# Designing a minibinder for an OB domain-containing protein

The target is an OB domain-containing protein from Malpighiales, or possibly one domain of it.

Target sequence: MDYSLAALKLLCVQLKDARETSSQNALTLGGILFQRAWLQGILVFNDGDGNLILDDGTGVIHLSLSGDFRLRRWDLGMYVMVIGGYFVRTGETPIIKRIHVVS

Starting binder sequence: MTDKEIADRMDDKTMKEKFKEVVKKGKKYGPKEDVKKAIKYFKEFLKKSPKDKTGRRIVGKLMLRALRQAKKNVQKFKALFRILVRFLEAAQ

All structures and binding outcomes here are computed predictions, not measurements.

## Helix 5 beside target V60

What does R86→A do? In the starting design, which is the first baseline, binder R86 on helix 5 forms a salt bridge with target D55 and rests against target V60.

Result: The change is predicted to be harmless, with no real gain, so the baseline stays. A86 still touches V60, and the salt bridge appears dispensable.

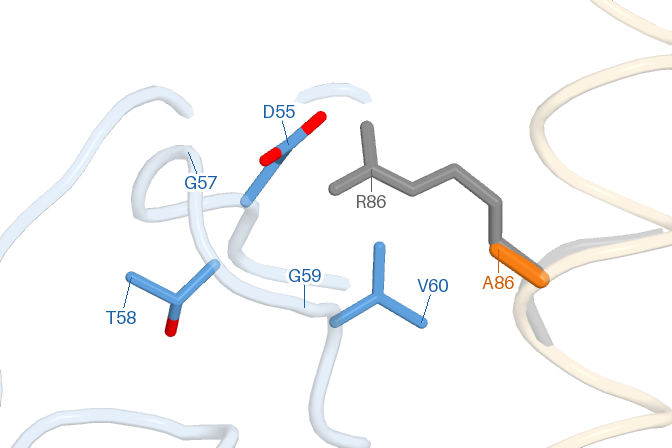
R86→A near target D55 and V60, with the old side chain in gray, the new one in orange and target residues in blue. In every panel, a dashed line is a polar contact in that particular model; a bond that most other predictions lack is treated as absent in the text.

How does A90→E fare? Binder A90, a turn farther along helix 5, only grazes target V60 and P94.

Result: Predicted affinity is about the same, and the change is not kept. E90 pairs with target K16 and lies against V60. Binder Q92 gains a backbone hydrogen bond with target E92, while binder A91 leaves target T93. The new polar contacts may only just repay the cost of displacing water.

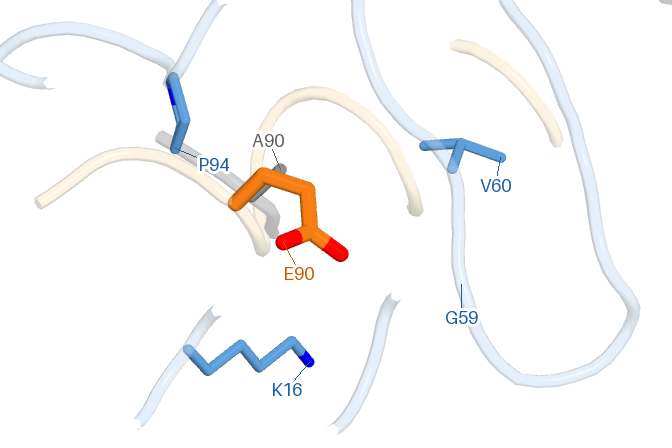
A90→E with target K16, V60 and P94.

## Along helix 4

What follows from G55→N? Binder G55 in helix 4 has no side chain and makes only faint contact with target H62 and T93.

Result: Computed binding goes down. N55 hydrogen-bonds to both residues and presses on T93, but the binder shifts. Its D52 and K61 find new contacts, while its K53 loses a salt bridge with target E92. Making room for asparagine probably costs more than the added bonds return.

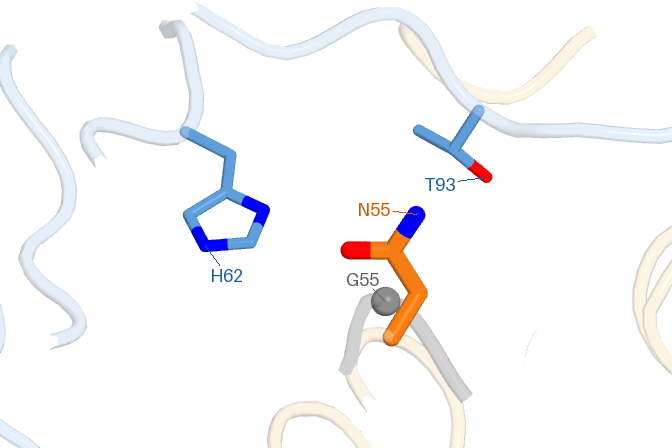
G55→N beside target H62 and T93.

What is the effect of R65→H? Binder R65 in helix 4 leans on target F45 and hydrogen-bonds to the backbone of target N46.

Result: This change is expected to hurt. H65 keeps the F45 contact but lacks the hydrogen bond. Binder I58 also parts from that ring, although binder I83 picks up target I53. Histidine may be too short to stand in for arginine.

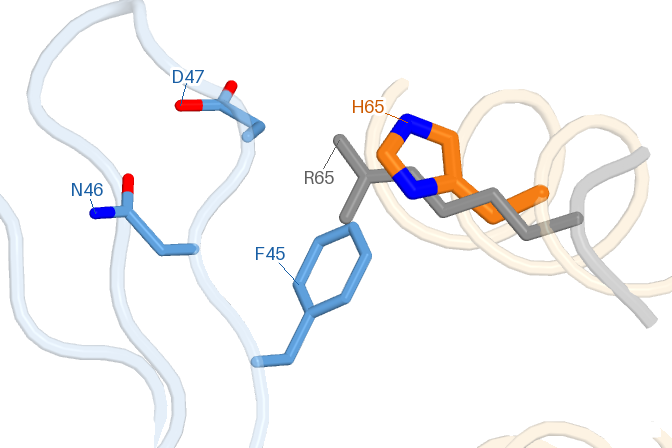
R65→H with target F45, N46 and D47.

What happens with L62→F? Binder L62, in the middle of helix 4, makes a hydrophobic contact with target F45.

Result: Predicted affinity decreases. F62 reaches target I53 as well as F45, and binder K4 and D52 gain contacts with target D49 and E92, respectively. However, binder I58 comes off target F45, and binder K53 loses its salt bridge. The larger ring seems to unsettle the packing around it.

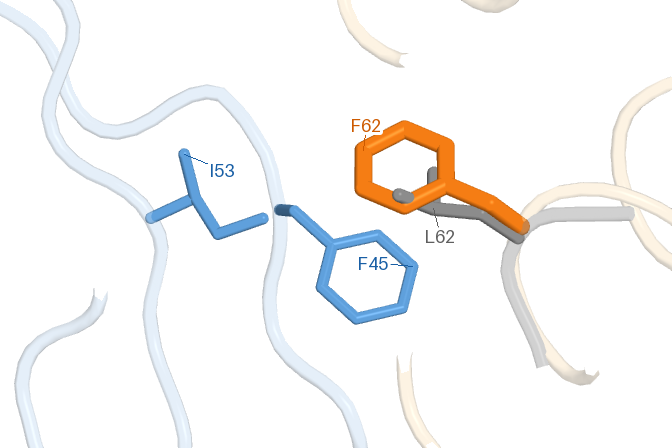
L62→F next to target F45 and I53.

## Helices 4 and 5 over the target's strands

How does the design respond to R86→F? An aromatic ring replaces the helix 5 arginine that pairs with target D55 and touches target V60.

Result: The change is computed to be strongly unfavorable, and the binder can no longer be placed reliably on the target. Alanine gives up the same salt bridge without penalty, so the likelier problem is a rigid, nonpolar ring beside the charged D55.

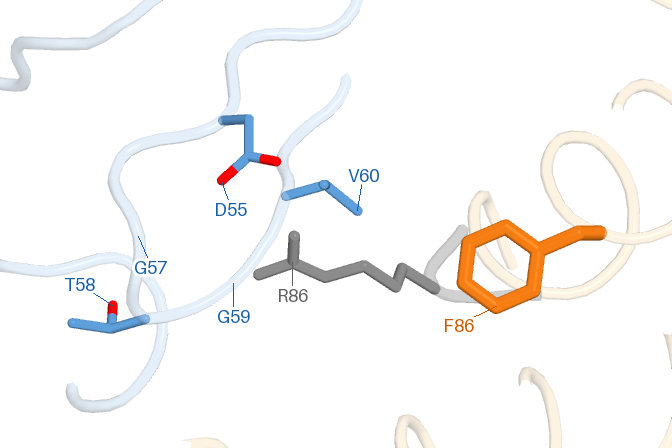
R86→F, with the variant laid onto the baseline's pose, near target D55 and V60.

What does I58→H do? Binder I58 in helix 4 nestles against the rings of target F45 and H62.

Result: Computed binding goes down sharply, with no trustworthy bound arrangement. A flat, polar imidazole is probably a poor substitute for the compact hydrocarbon that fills this space.

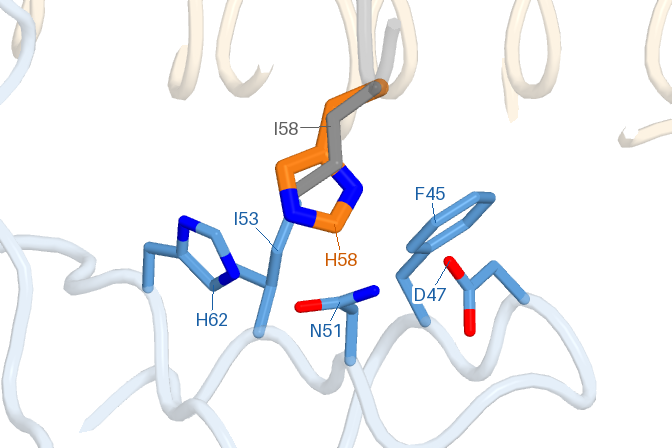
I58→H among target F45, I53 and H62.

What about R86→V? A small, branched side chain takes over from the arginine that contacts target D55 and V60.

Result: The change is predicted to be very harmful, and the binder's placement becomes uncertain. Valine branches right beside the backbone and suits a helix less well than alanine or arginine. Like phenylalanine, it may also add nonpolar bulk where it fits badly.

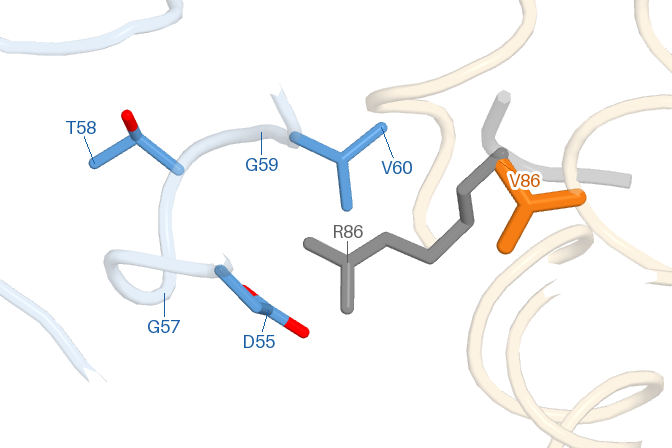
R86→V with the target stretch from D55 to V60.

How does I58→T compare with the baseline? Threonine is branched like the isoleucine that touches target F45 and H62, but it is smaller and carries a hydroxyl.

Result: Predicted affinity decreases greatly, and no dependable complex emerges. Together with the histidine variant, this suggests that position 58 needs a nonpolar side chain. The starting design is still the baseline.

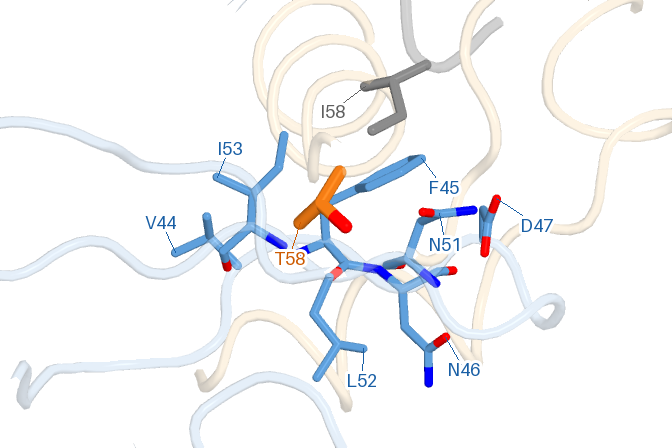
I58→T, with the variant laid onto the baseline's pose, near target F45, N51 and I53.

## The loop at binder position 49, and helix 4

What comes of S49→Y? Binder S49 sits in the loop before helix 4 and has no lasting contact with the target.

Result: Predicted affinity increases greatly, and this variant becomes the baseline. Y49 lies across the target loop of G91, E92 and T93. Binder K4 gains a salt bridge with target D49, and binder D52 meets E92. Binder K53, I58 and F87 lose their respective contacts with target E92, F45 and T93. The broad ring probably helps by covering a surface that serine cannot reach.

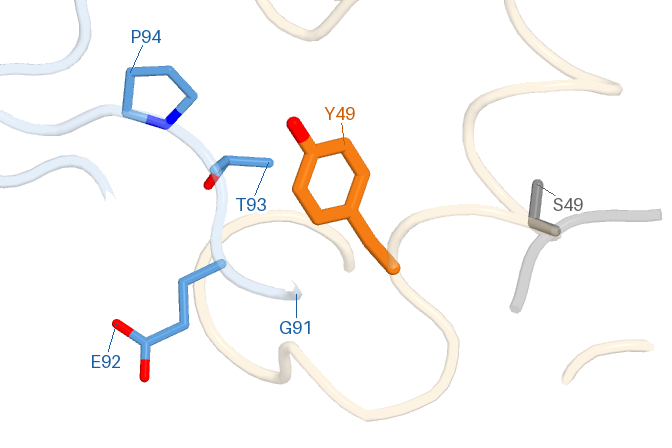
S49→Y, with the old binder laid onto the new pose, beside target G91, E92 and T93.

With Y49 in place, what does R65→Y do? In this baseline, binder R65 touches target F45 and hydrogen-bonds to the backbone of target N46 and D47.

Result: Computed binding holds about level, and arginine is retained. Y65 keeps the contact with target F45 but neither hydrogen bond, and the binder's own F45, in helix 3, meets target T93. A large aromatic surface may make up for the missing bonds.

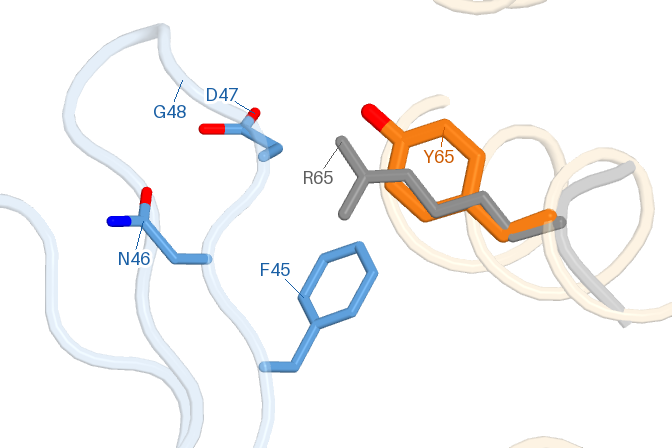
R65→Y near target F45, N46 and D47.

What is the effect of Y49→H? A different ring replaces the binder tyrosine that covers target G91, E92 and T93.

Result: The swap is computed to be unfavorable. H49 touches the same residues and adds a hydrogen bond to the G91 backbone, while binder F87 and A91 regain T93. These contacts do not explain the decline, though tyrosine's larger, less polar ring may cover the loop better.

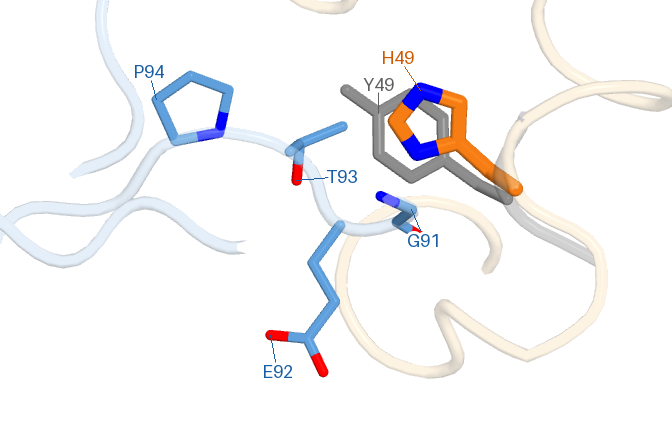
Y49→H against the target loop from G91 to P94.

How does L62→S fare? A small polar residue replaces the helix 4 leucine that rests on target F45.

Result: This is expected to hurt badly, and the binder finds no convincing position. Serine likely leaves the target's ring poorly covered. Since phenylalanine also falls short here, both size and nonpolar character seem to matter.

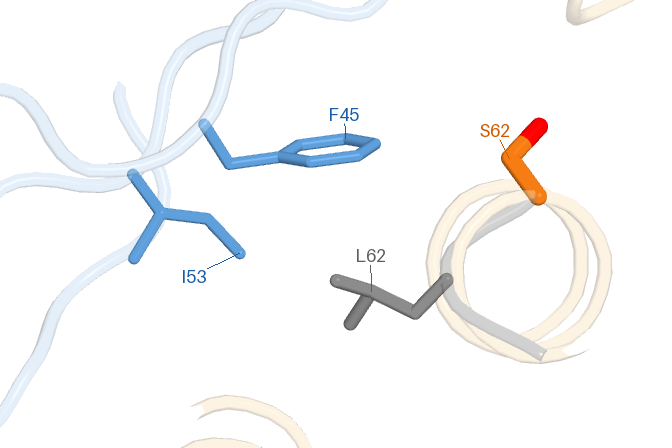
L62→S, with the variant laid onto the baseline's pose, beside target F45 and I53.

## Charged and aromatic side chains on helices 4 and 5

What happens with R86→L? Leucine, which forms helices readily, replaces the arginine that bridges to target D55 and lies along target V60.

Result: Computed binding goes down steeply. The binder shifts, L86 has no stable contact with the target, and binder K4 no longer packs against target D49. Helix preference alone therefore seems an insufficient explanation at position 86. Phenylalanine, valine and leucine all bring branched or cyclic nonpolar bulk, which alanine and slender arginine avoid.

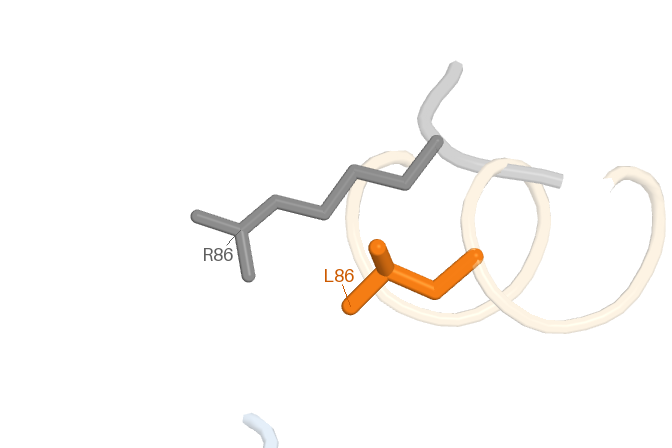
R86→L, with the old binder laid onto the new pose and no target residue close enough to draw.

What does R65→T do? A short, branched residue replaces the arginine that reaches target F45 and the backbone of target N46 and D47.

Result: The change is predicted to be harmful. T65 makes no consistent contact with the target. Binder K61 meets target F45 and trades its salt bridge with D47 for a hydrogen bond to that residue's backbone. Reach may be what counts at position 65, since arginine and tyrosine both outperform the shorter residues tried.

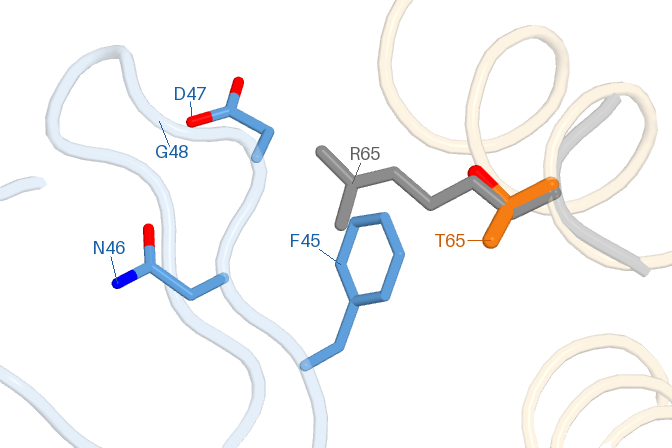
R65→T with target F45, N46 and D47.

What follows from F87→E? Binder F87 on helix 5 sets its ring against target I53.

Result: A large decrease in predicted affinity follows. E87 instead touches and hydrogen-bonds to target H62. Binder I58 gains contact with target F45 and I53, and binder K61 with target F45. These additions probably cannot offset removing the ring and putting a charge next to a hydrophobic patch.

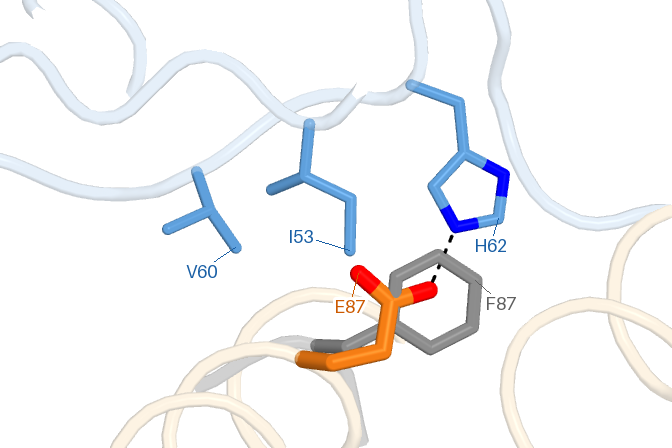
F87→E among target I53, V60 and H62.

How does the design respond to E89→H? Binder E89, near the end of helix 5, hydrogen-bonds through its backbone to target K16.

Result: The change is computed to be highly unfavorable, leaving the bound geometry unresolved. The contact does not explain this, because histidine has the same backbone. Glutamate's negative charge may matter near K16, or may help stabilize the binder itself.

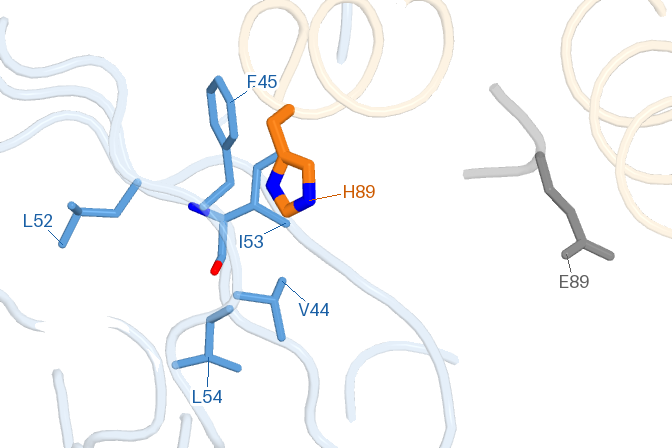
E89→H, with the variant laid onto the baseline's pose, shown with target V44, F45 and I53.

## The target segment from V44 to D47

What is the effect of K61→M? Binder K61 in helix 4 lies against target D47 and forms a salt bridge with it.

Result: The change is predicted to be helpful, and M61 joins Y49 in the baseline. Methionine touches target F45 as well as D47, while binder R57 takes over the salt bridge. Binder F45 meets target T93, and binder R65 lets go of target F45 and the D47 backbone. The likely benefit is more nonpolar cover for the target's ring while D47 keeps a charged partner.

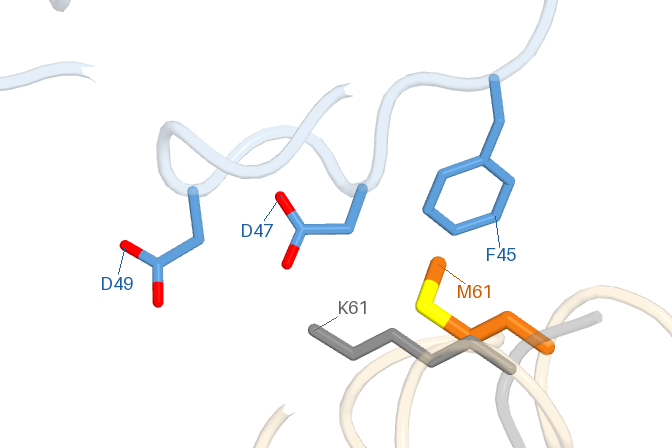
K61→M beside target F45, D47 and D49.

What does I83→P do? Binder I83 in helix 5 makes a hydrophobic contact with target V44.

Result: Predicted affinity is essentially unchanged, so isoleucine stays. P83 still touches V44. Proline often disrupts helices, but this site seems to accommodate it, and its ring may supply enough nonpolar surface.

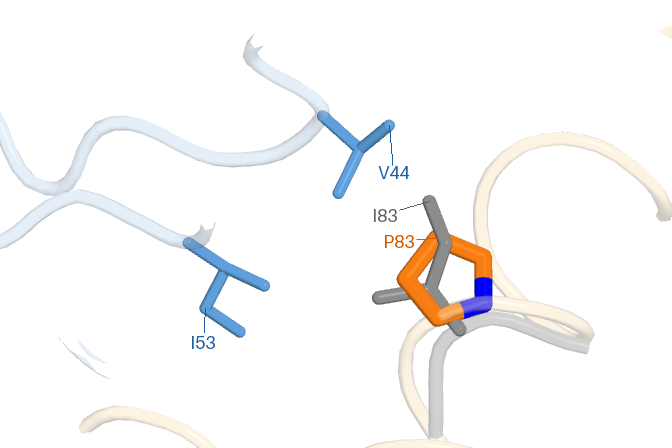
I83→P near target V44 and I53.

## The whole complex

The best design overall is S49→Y + K61→M. Its predicted binding is far better than that of the starting design, and its interface is modelled with confidence.

Final binder sequence: MTDKEIADRMDDKTMKEKFKEVVKKGKKYGPKEDVKKAIKYFKEFLKKYPKDKTGRRIVGMLMLRALRQAKKNVQKFKALFRILVRFLEAAQ

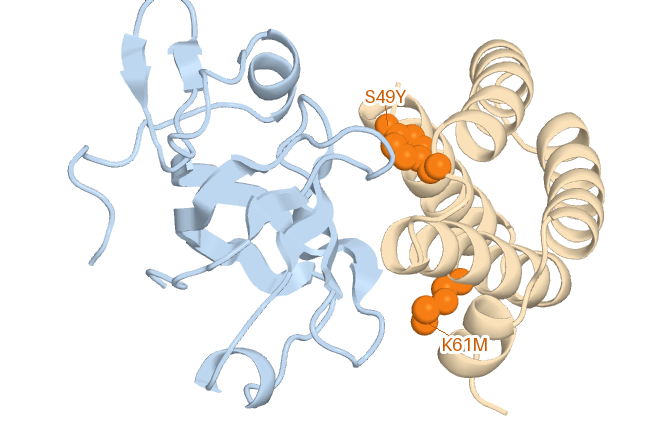
The final complex, with the target in pale blue, the binder in pale orange and the side chains from S49→Y + K61→M as orange spheres.

## What this target wants from a binder

The predictions favor a nonpolar core over the target's strands, with binder I58, M61 and L62 around target F45, and binder F87 on target I53. Medium-sized aliphatic side chains suit positions 58 and 62, methionine suits 61, and an aromatic ring suits 87. The largest computed gain comes from tyrosine at binder position 49, which covers the target loop from G91 to T93. Histidine serves less well there.

Around this core, binder K4, R57 and R86 meet the target's acidic D47, D49 and D55, although the D55 salt bridge appears optional. On the binder, the predictions also favor a far-reaching arginine or tyrosine at 65, arginine or alanine at 86, glycine over asparagine at 55, and glutamate over histidine at 89. Proline at 83 and glutamate at 90 are tolerated without predicted benefit.

They argue against polar residues at binder positions 58, 62 and 87, phenylalanine at 62, shorter side chains at 65, and bulky or branched nonpolar residues at 86. An added hydrogen bond or salt bridge does not by itself raise predicted affinity, and a well-fitted nonpolar surface appears to count for more.